Mutating an antibody Fv against a Wbl-type protein

The target is a 4Fe-4S Wbl-type domain-containing protein from Microbacteriaceae.

Target sequence: MSRATDAYTRLQEAMTTTDPECQRDERFIRDDQAPGELAPLCRACPLYDLCAEYAELARPIGGIWAGKRYNRSTTTKAKS

Starting heavy chain (HC) and light chain (LC), each numbered sequentially: VH: EVQLVQSGAEVKKPGSSVKVSCKASGYTFTHFFMHWVRQAPGQGLEWIGEIDPKNGKTNYNQKFKDRATLTVDKSTSTAYMELSSLRSEDTAVYYCARADLLFPGFGPFDIWGQGTLVTVSS VL: DIQMTQSPSSVSASVGDRVTITCKASQGISNYLAWYQQKPGKSPKLLIYAATNLQSGVPSRFSDSGSGTDFTLTISSLQPEDFATYFCQQIKSRPRTFGGGTKVEIK

Structure prediction before any mutation:
Amino acid sequence: MSRATDAYTRLQEAMTTTDPECQRDERFIRDDQAPGELAPLCRACPLYDLCAEYAELARPIGGIWAGKRYNRSTTTKAKS
Amino acid sequence: EVQLVQSGAEVKKPGSSVKVSCKASGYTFTHFFMHWVRQAPGQGLEWIGEIDPKNGKTNYNQKFKDRATLTVDKSTSTAYMELSSLRSEDTAVYYCARADLLFPGFGPFDIWGQGTLVTVSS
Amino acid sequence: DIQMTQSPSSVSASVGDRVTITCKASQGISNYLAWYQQKPGKSPKLLIYAATNLQSGVPSRFSDSGSGTDFTLTISSLQPEDFATYFCQQIKSRPRTFGGGTKVEIK
Repeated sequence: MSRATDAYTRLQEAMTTTDPECQRDERFIRDDQAPGELAPLCRACPLYDLCAEYAELARPIGGIWAGKRYNRSTTTKAKS
Repeated sequence: EVQLVQSGAEVKKPGSSVKVSCKASGYTFTHFFMHWVRQAPGQGLEWIGEIDPKNGKTNYNQKFKDRATLTVDKSTSTAYMELSSLRSEDTAVYYCARADLLFPGFGPFDIWGQGTLVTVSS
Repeated sequence: DIQMTQSPSSVSASVGDRVTITCKASQGISNYLAWYQQKPGKSPKLLIYAATNLQSGVPSRFSDSGSGTDFTLTISSLQPEDFATYFCQQIKSRPRTFGGGTKVEIK
């Protein structure tokens, strides 16, 4: 098992008992969304540390995780 | 075990309505969006819409917006899809599916109901 | 709406063959793409979600590649239980849309 897979599992389990607001907010997956506008929501989230740990290890392509982008989506369509 | 169990097959006349139920078990019903998808015989999959069971908020495929109604009953952990003004082209298997929490707000459908055949015939 | 064009529509192959299925999005979807397997008379089953690269409970012979608009699902060594129809789905935007499917037949 990779460390990323372990971190994912811990995050997923926590999400079954804690329902984060980003679940209902499409801005978190939009390529044109500035992370800074959403960072306060992430900092207030009970899962912030688990989310950040997963994202540091997995460096997911797309989406805003713990107030940051860890990779860019397809470069031909995204604005930085 | 996580399960979605749907109501049984239905035979309907044109112009009538159908309401398909989807009972969830084995997980916290309000934490996962529920989606509805249909599949006409020999054809692909078509998304009907989604509902947030926590607050009842829905998003519909525009094709179905005037005829489909998605609801939930939190006390029984059951989602419902109602389709009105049925036509023969609505003959399909209707599925409920749970969205995974893996990606905020936009998870893949990790658990599916067994499907409900709705047949619309004169 | 984002259209998903899937090819081939069907393939006949032998046990042990390498099978590749492609899916093309009409607009960039980053990696918000899922692959499903559907056996006759059964509901679809999630195989892979490209965004997370996780496939728990799925045989290692299934793999995916691509991002943006062009995606592939590969079965490295076809088994008898892999006879099924495979669908891609984009999850980038609403409405959620599926590819037309690829029927894999074992000969």

Every structure and outcome here comes from computation, and none from an experiment.

Design 1. Mutating L to V at HC position 102, in CDR-H3, leaves predicted affinity about the same. Leucine rests against target Y8, whereas the shorter valine only grazes target Y8 and M15. The pose shifts, and contacts gained elsewhere may offset those lost. The starting design remains the incumbent.

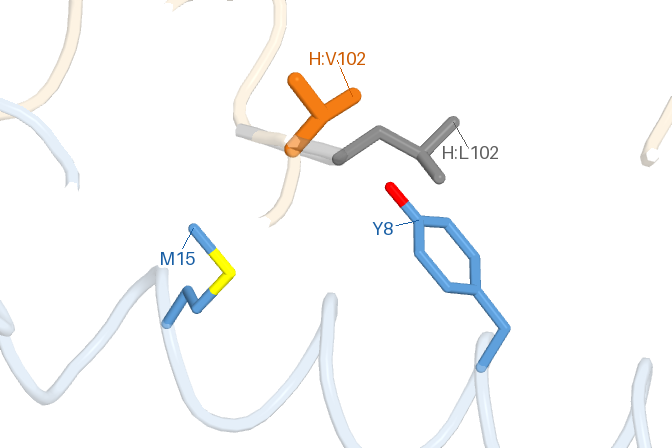
HC position 102 changes from L (gray) to V (orange), with target Y8 and M15 in blue. In every panel, a dashed line is a polar contact in that particular model; only those that persist from model to model count as bonds in the text.

Design 2. With D to E at HC position 52, in CDR-H2, the design ranks worse. Both acids form a salt bridge with target R24, but the pose moves and HC F103 leaves target I29 and G63. Fitting in glutamate's extra methylene probably displaces the binder, and aspartate stays.

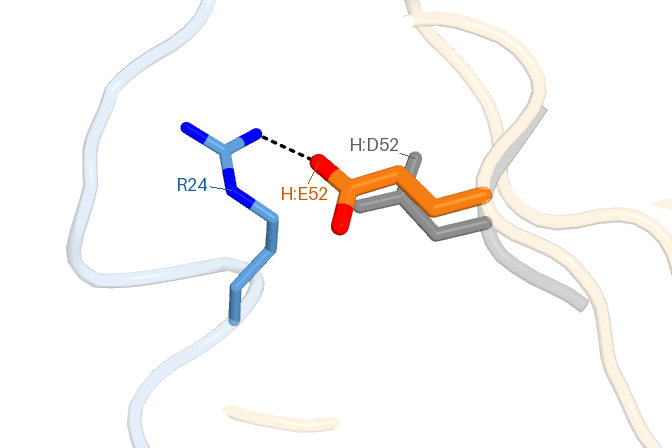
D to E at HC position 52 is shown with target R24.

Design 3. F to Y at HC position 32, in CDR-H1, makes little difference to the ranking. Phenylalanine lies against target T16, which tyrosine hardly reaches. In the shifted pose, HC F103 trades target I29 for L11, M15 and P20, apparently part of an even exchange. The incumbent is unchanged.

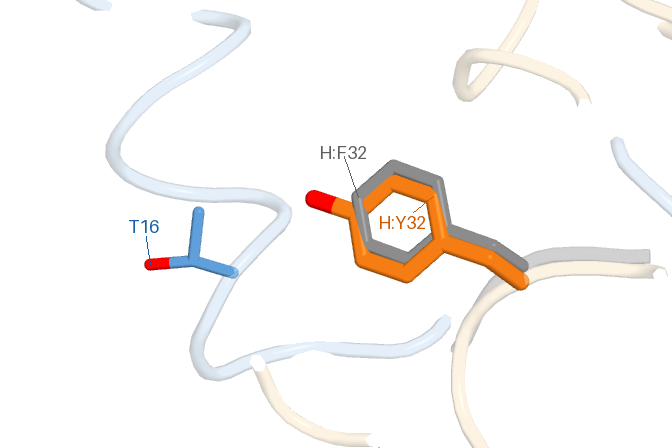
F to Y at HC position 32 is shown with target T16.

Design 4. After Y to D at LC position 32, in CDR-L1, predicted affinity is roughly level. Tyrosine touches target I29 and G62 and hydrogen-bonds to the G63 backbone, while aspartate makes no lasting contact and the pose adjusts. These interactions seem dispensable, but the mutation is not kept.

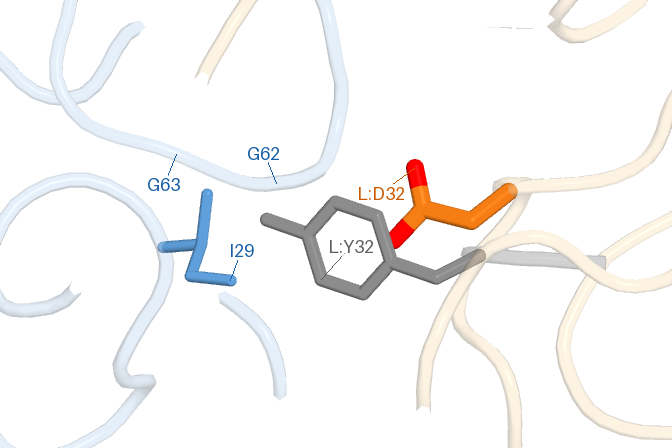
Y to D at LC position 32 appears with target I29, G62 and G63.

Design 5. P to F at HC position 104, in CDR-H3, is expected to give a stronger binder. Proline meets only target C22, but phenylalanine also reaches F28, I29, G63, I64 and W65, and its backbone hydrogen-bonds to target Q23. As the pose shifts, it takes over contacts from HC F103. The large ring likely suits this mostly hydrophobic patch, and the design becomes the incumbent.

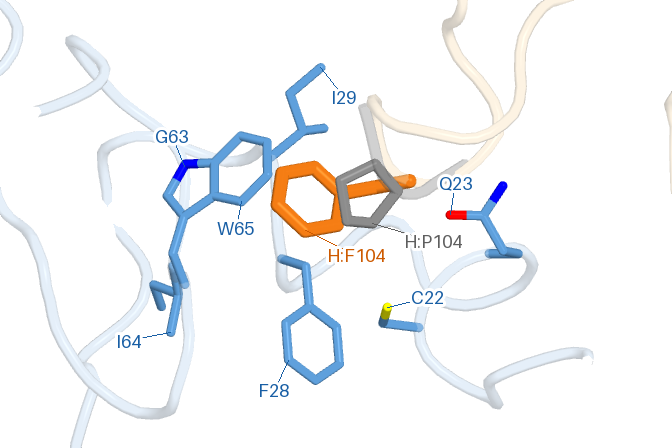
P to F at HC position 104 appears with target C22, Q23, F28, I29, G63, I64 and W65.

Design 6. Predicted affinity is lower with D to I at HC position 100, in CDR-H3. Aspartate hydrogen-bonds to target Y8 and Q12, whereas isoleucine can only lean against them. Nonpolar contact seems a poor substitute for those bonds, so aspartate stays.

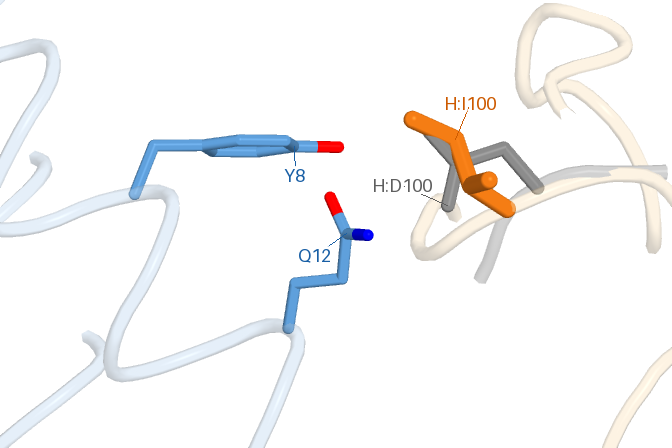
D to I at HC position 100 is shown with target Y8 and Q12.

Design 7. T to N at HC position 28, in CDR-H1, ranks better. Both residues merely brush target T16, so local contacts do not explain the gain. Elsewhere some contacts lapse, while the HC H31 backbone gains a hydrogen bond to target R24 and HC F103 regains target W65. The new incumbent carries HC N28 and F104.

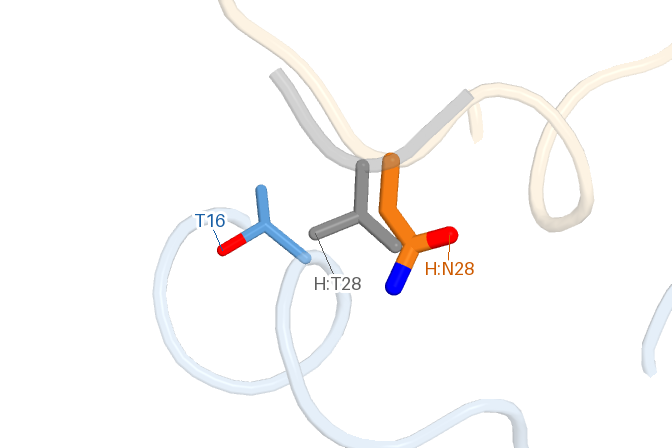
T to N at HC position 28 is shown with target T16.

Design 8. The design with G to F at HC position 105, in CDR-H3, is expected to be a much weaker binder. The ring reaches target E26, but glycine's backbone hydrogen bond to target Q23 disappears. The pose moves, and HC H31 and F104 lose their backbone bonds to target R24. The loop probably needs glycine's small size or flexibility, and the mutation is dropped.

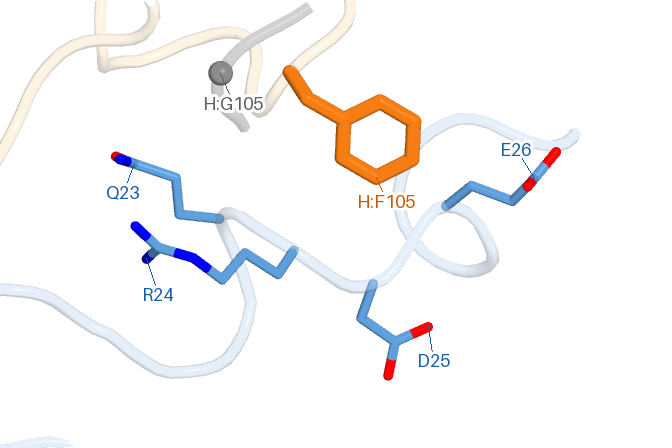
G to F at HC position 105 appears with target Q23, R24, D25 and E26.

Design 9. H to N at HC position 31, in CDR-H1, ranks about level with the incumbent, which stays. Asparagine preserves the hydrogen bonds to target R24 and the M15 and T16 backbones. It still touches target D19 but not T17 or T18, suggesting that those two contacts add little.

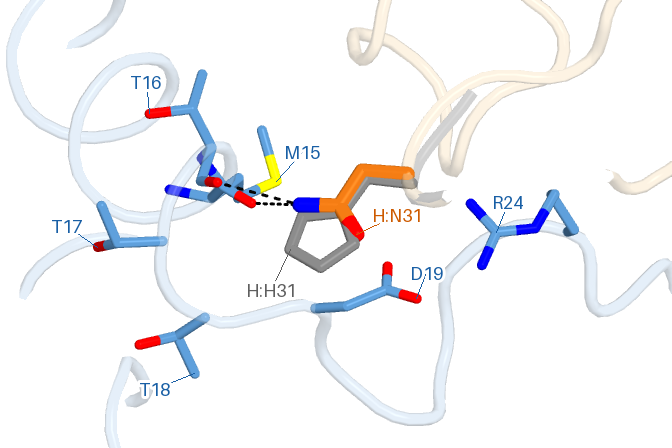
H to N at HC position 31 appears with target M15 through D19 and R24.

Design 10. F to E at HC position 104 lowers predicted affinity sharply. The ring's contacts with the hydrophobic patch vanish, and in the altered pose glutamate lies against target R24, near the negatively charged E26. Lost burial and charge repulsion probably both contribute. Phenylalanine is retained.

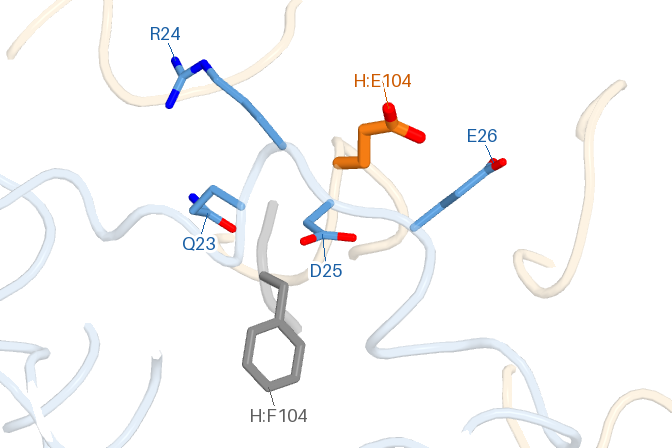
F to E at HC position 104 appears with target Q23 through E26, the old binder overlaid on the new pose.

Design 11. Changing K to R at LC position 92, in CDR-L3, gives a design that ranks worse. Lysine forms a salt bridge with target D31, while arginine loses it and only skims target I29. Several backbone hydrogen bonds to target Q23 and R24 also go. Positive charge alone appears insufficient without suitable geometry, so lysine stays.

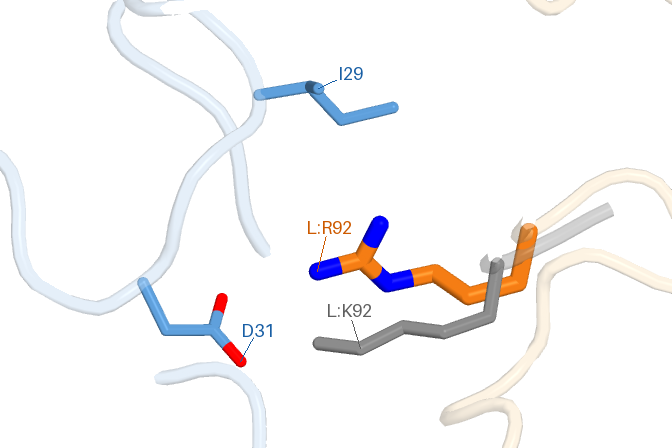
K to R at LC position 92 is shown with target I29 and D31.

Design 12. With H to K at HC position 31, predicted affinity is far lower. Lysine gains a salt bridge to target D19, and one hydrogen bond moves from the backbone of target T16 to that of T18. These contacts do not readily explain so large a drop, though the site may prefer compact polar residues such as histidine and asparagine. The incumbent stands.

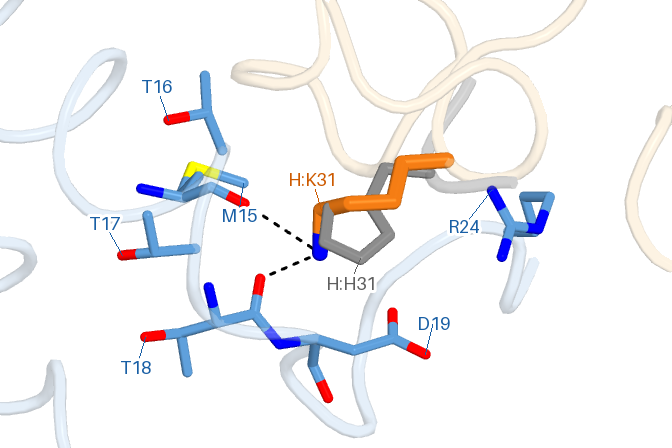
H to K at HC position 31 appears with target M15 through D19 and R24.

Design 13. Q to F at LC position 27, in CDR-L1, raises predicted affinity. Glutamine has no stable contact, whereas phenylalanine settles against target T76. HC F103 also picks up target I29 and G62, and the HC T30 backbone bonds to target R24, so the benefit may be partly indirect. This design becomes the incumbent.

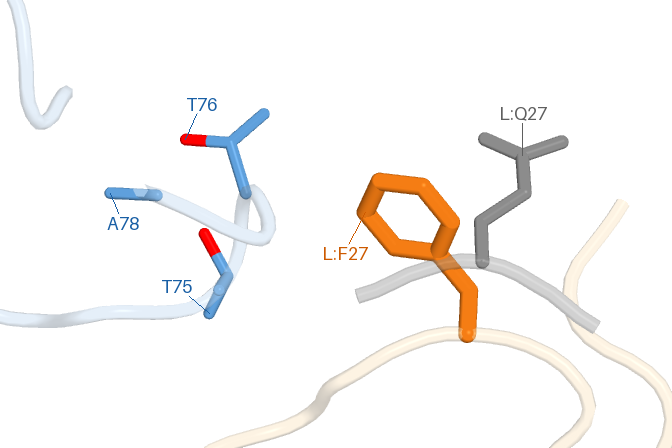
Q to F at LC position 27 appears with target T75, T76 and A78.

Design 14. N to Y at HC position 55, in CDR-H2, ranks far worse. Asparagine makes no persistent contact, while tyrosine presses against target R24. HC H31 meanwhile loses its hydrogen bonds to target M15 and R24, suggesting that the ring disturbs an already crowded site. Asparagine is kept.

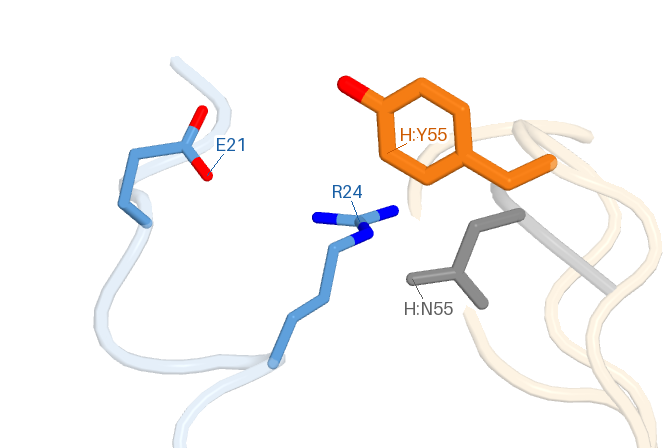
N to Y at HC position 55 is shown with target E21 and R24.

Design 15. A much weaker binder is expected from D to N at HC position 100. Despite its similar size, asparagine loses the hydrogen bonds to target Y8 and Q12 and scarcely meets Y8. Together with the isoleucine result, this points to a need for the carboxylate, a strong hydrogen-bond acceptor. Aspartate remains.

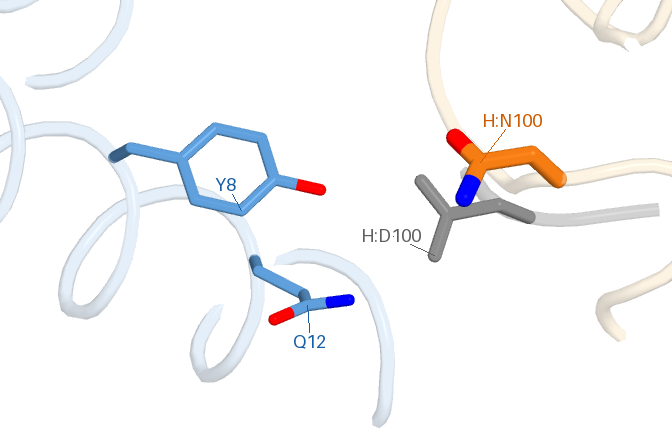
D to N at HC position 100 is shown with target Y8 and Q12.

Design 16. For L to F at HC position 101, in CDR-H3, predicted affinity is much lower. Phenylalanine keeps leucine's contacts with target M15 and Q23 and adds Y8, L11 and Q12. However, HC F103 loses target I29 and G62, and HC H31 loses its bond to target R24. The added bulk may unsettle its neighbours, and leucine stays.

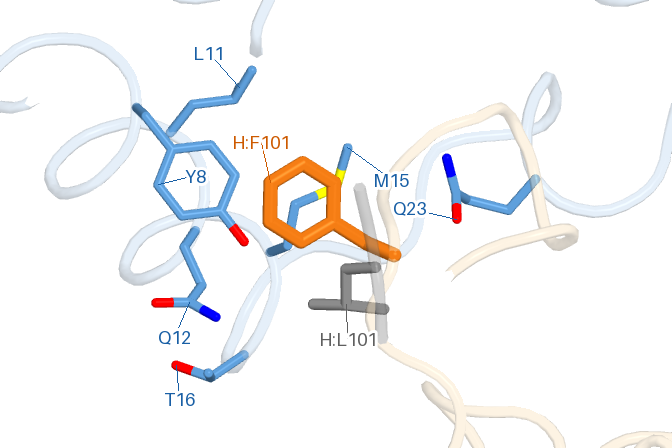
L to F at HC position 101 appears with target Y8, L11, Q12, M15, T16 and Q23.

The best overall is design 13, which ranks far better than the start and has a confidently predicted interface. It combines P to F at HC position 104, T to N at HC position 28 and Q to F at LC position 27.

Final sequences: VH: EVQLVQSGAEVKKPGSSVKVSCKASGYNFTHFFMHWVRQAPGQGLEWIGEIDPKNGKTNYNQKFKDRATLTVDKSTSTAYMELSSLRSEDTAVYYCARADLLFFGFGPFDIWGQGTLVTVSS VL: DIQMTQSPSSVSASVGDRVTITCKASFGISNYLAWYQQKPGKSPKLLIYAATNLQSGVPSRFSDSGSGTDFTLTISSLQPEDFATYFCQQIKSRPRTFGGGTKVEIK

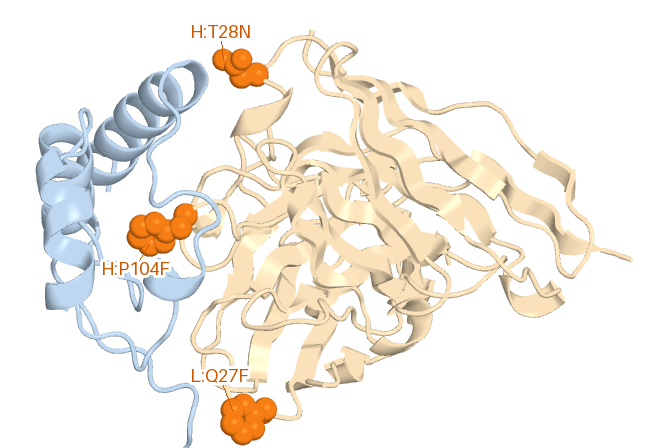
The final complex shows the target in pale blue, the binder in pale orange, and HC N28, HC F104 and LC F27 as orange spheres.

Against this target, the predictions favor a CDR-H3 that covers the hydrophobic patch around target F28, I29, I64 and W65 with an aromatic ring at HC position 104, supported by HC F103 and F106. In that loop they prefer HC D100 for bonding to target Y8 and Q12, the moderately sized HC L101 against target M15, and HC G105 for a close backbone approach to target Q23.

Around this core, they favor a compact polar residue at HC position 31 and salt bridges from HC D52 to target R24 and LC K92 to target D31. HC K54 and LC R94 also pair with target D19 and E26, respectively, though neither is tested by mutation. At the edges, LC F27 and HC N28 improve the ranking, the latter for unclear reasons.

The predictions disfavor an acid at HC position 104, lysine at HC position 31, loss of the HC D100 carboxylate, and aromatic bulk at HC positions 55, 101 and 105. Even charge-preserving mutations at the two tested salt bridges rank worse, so fit appears to matter alongside charge.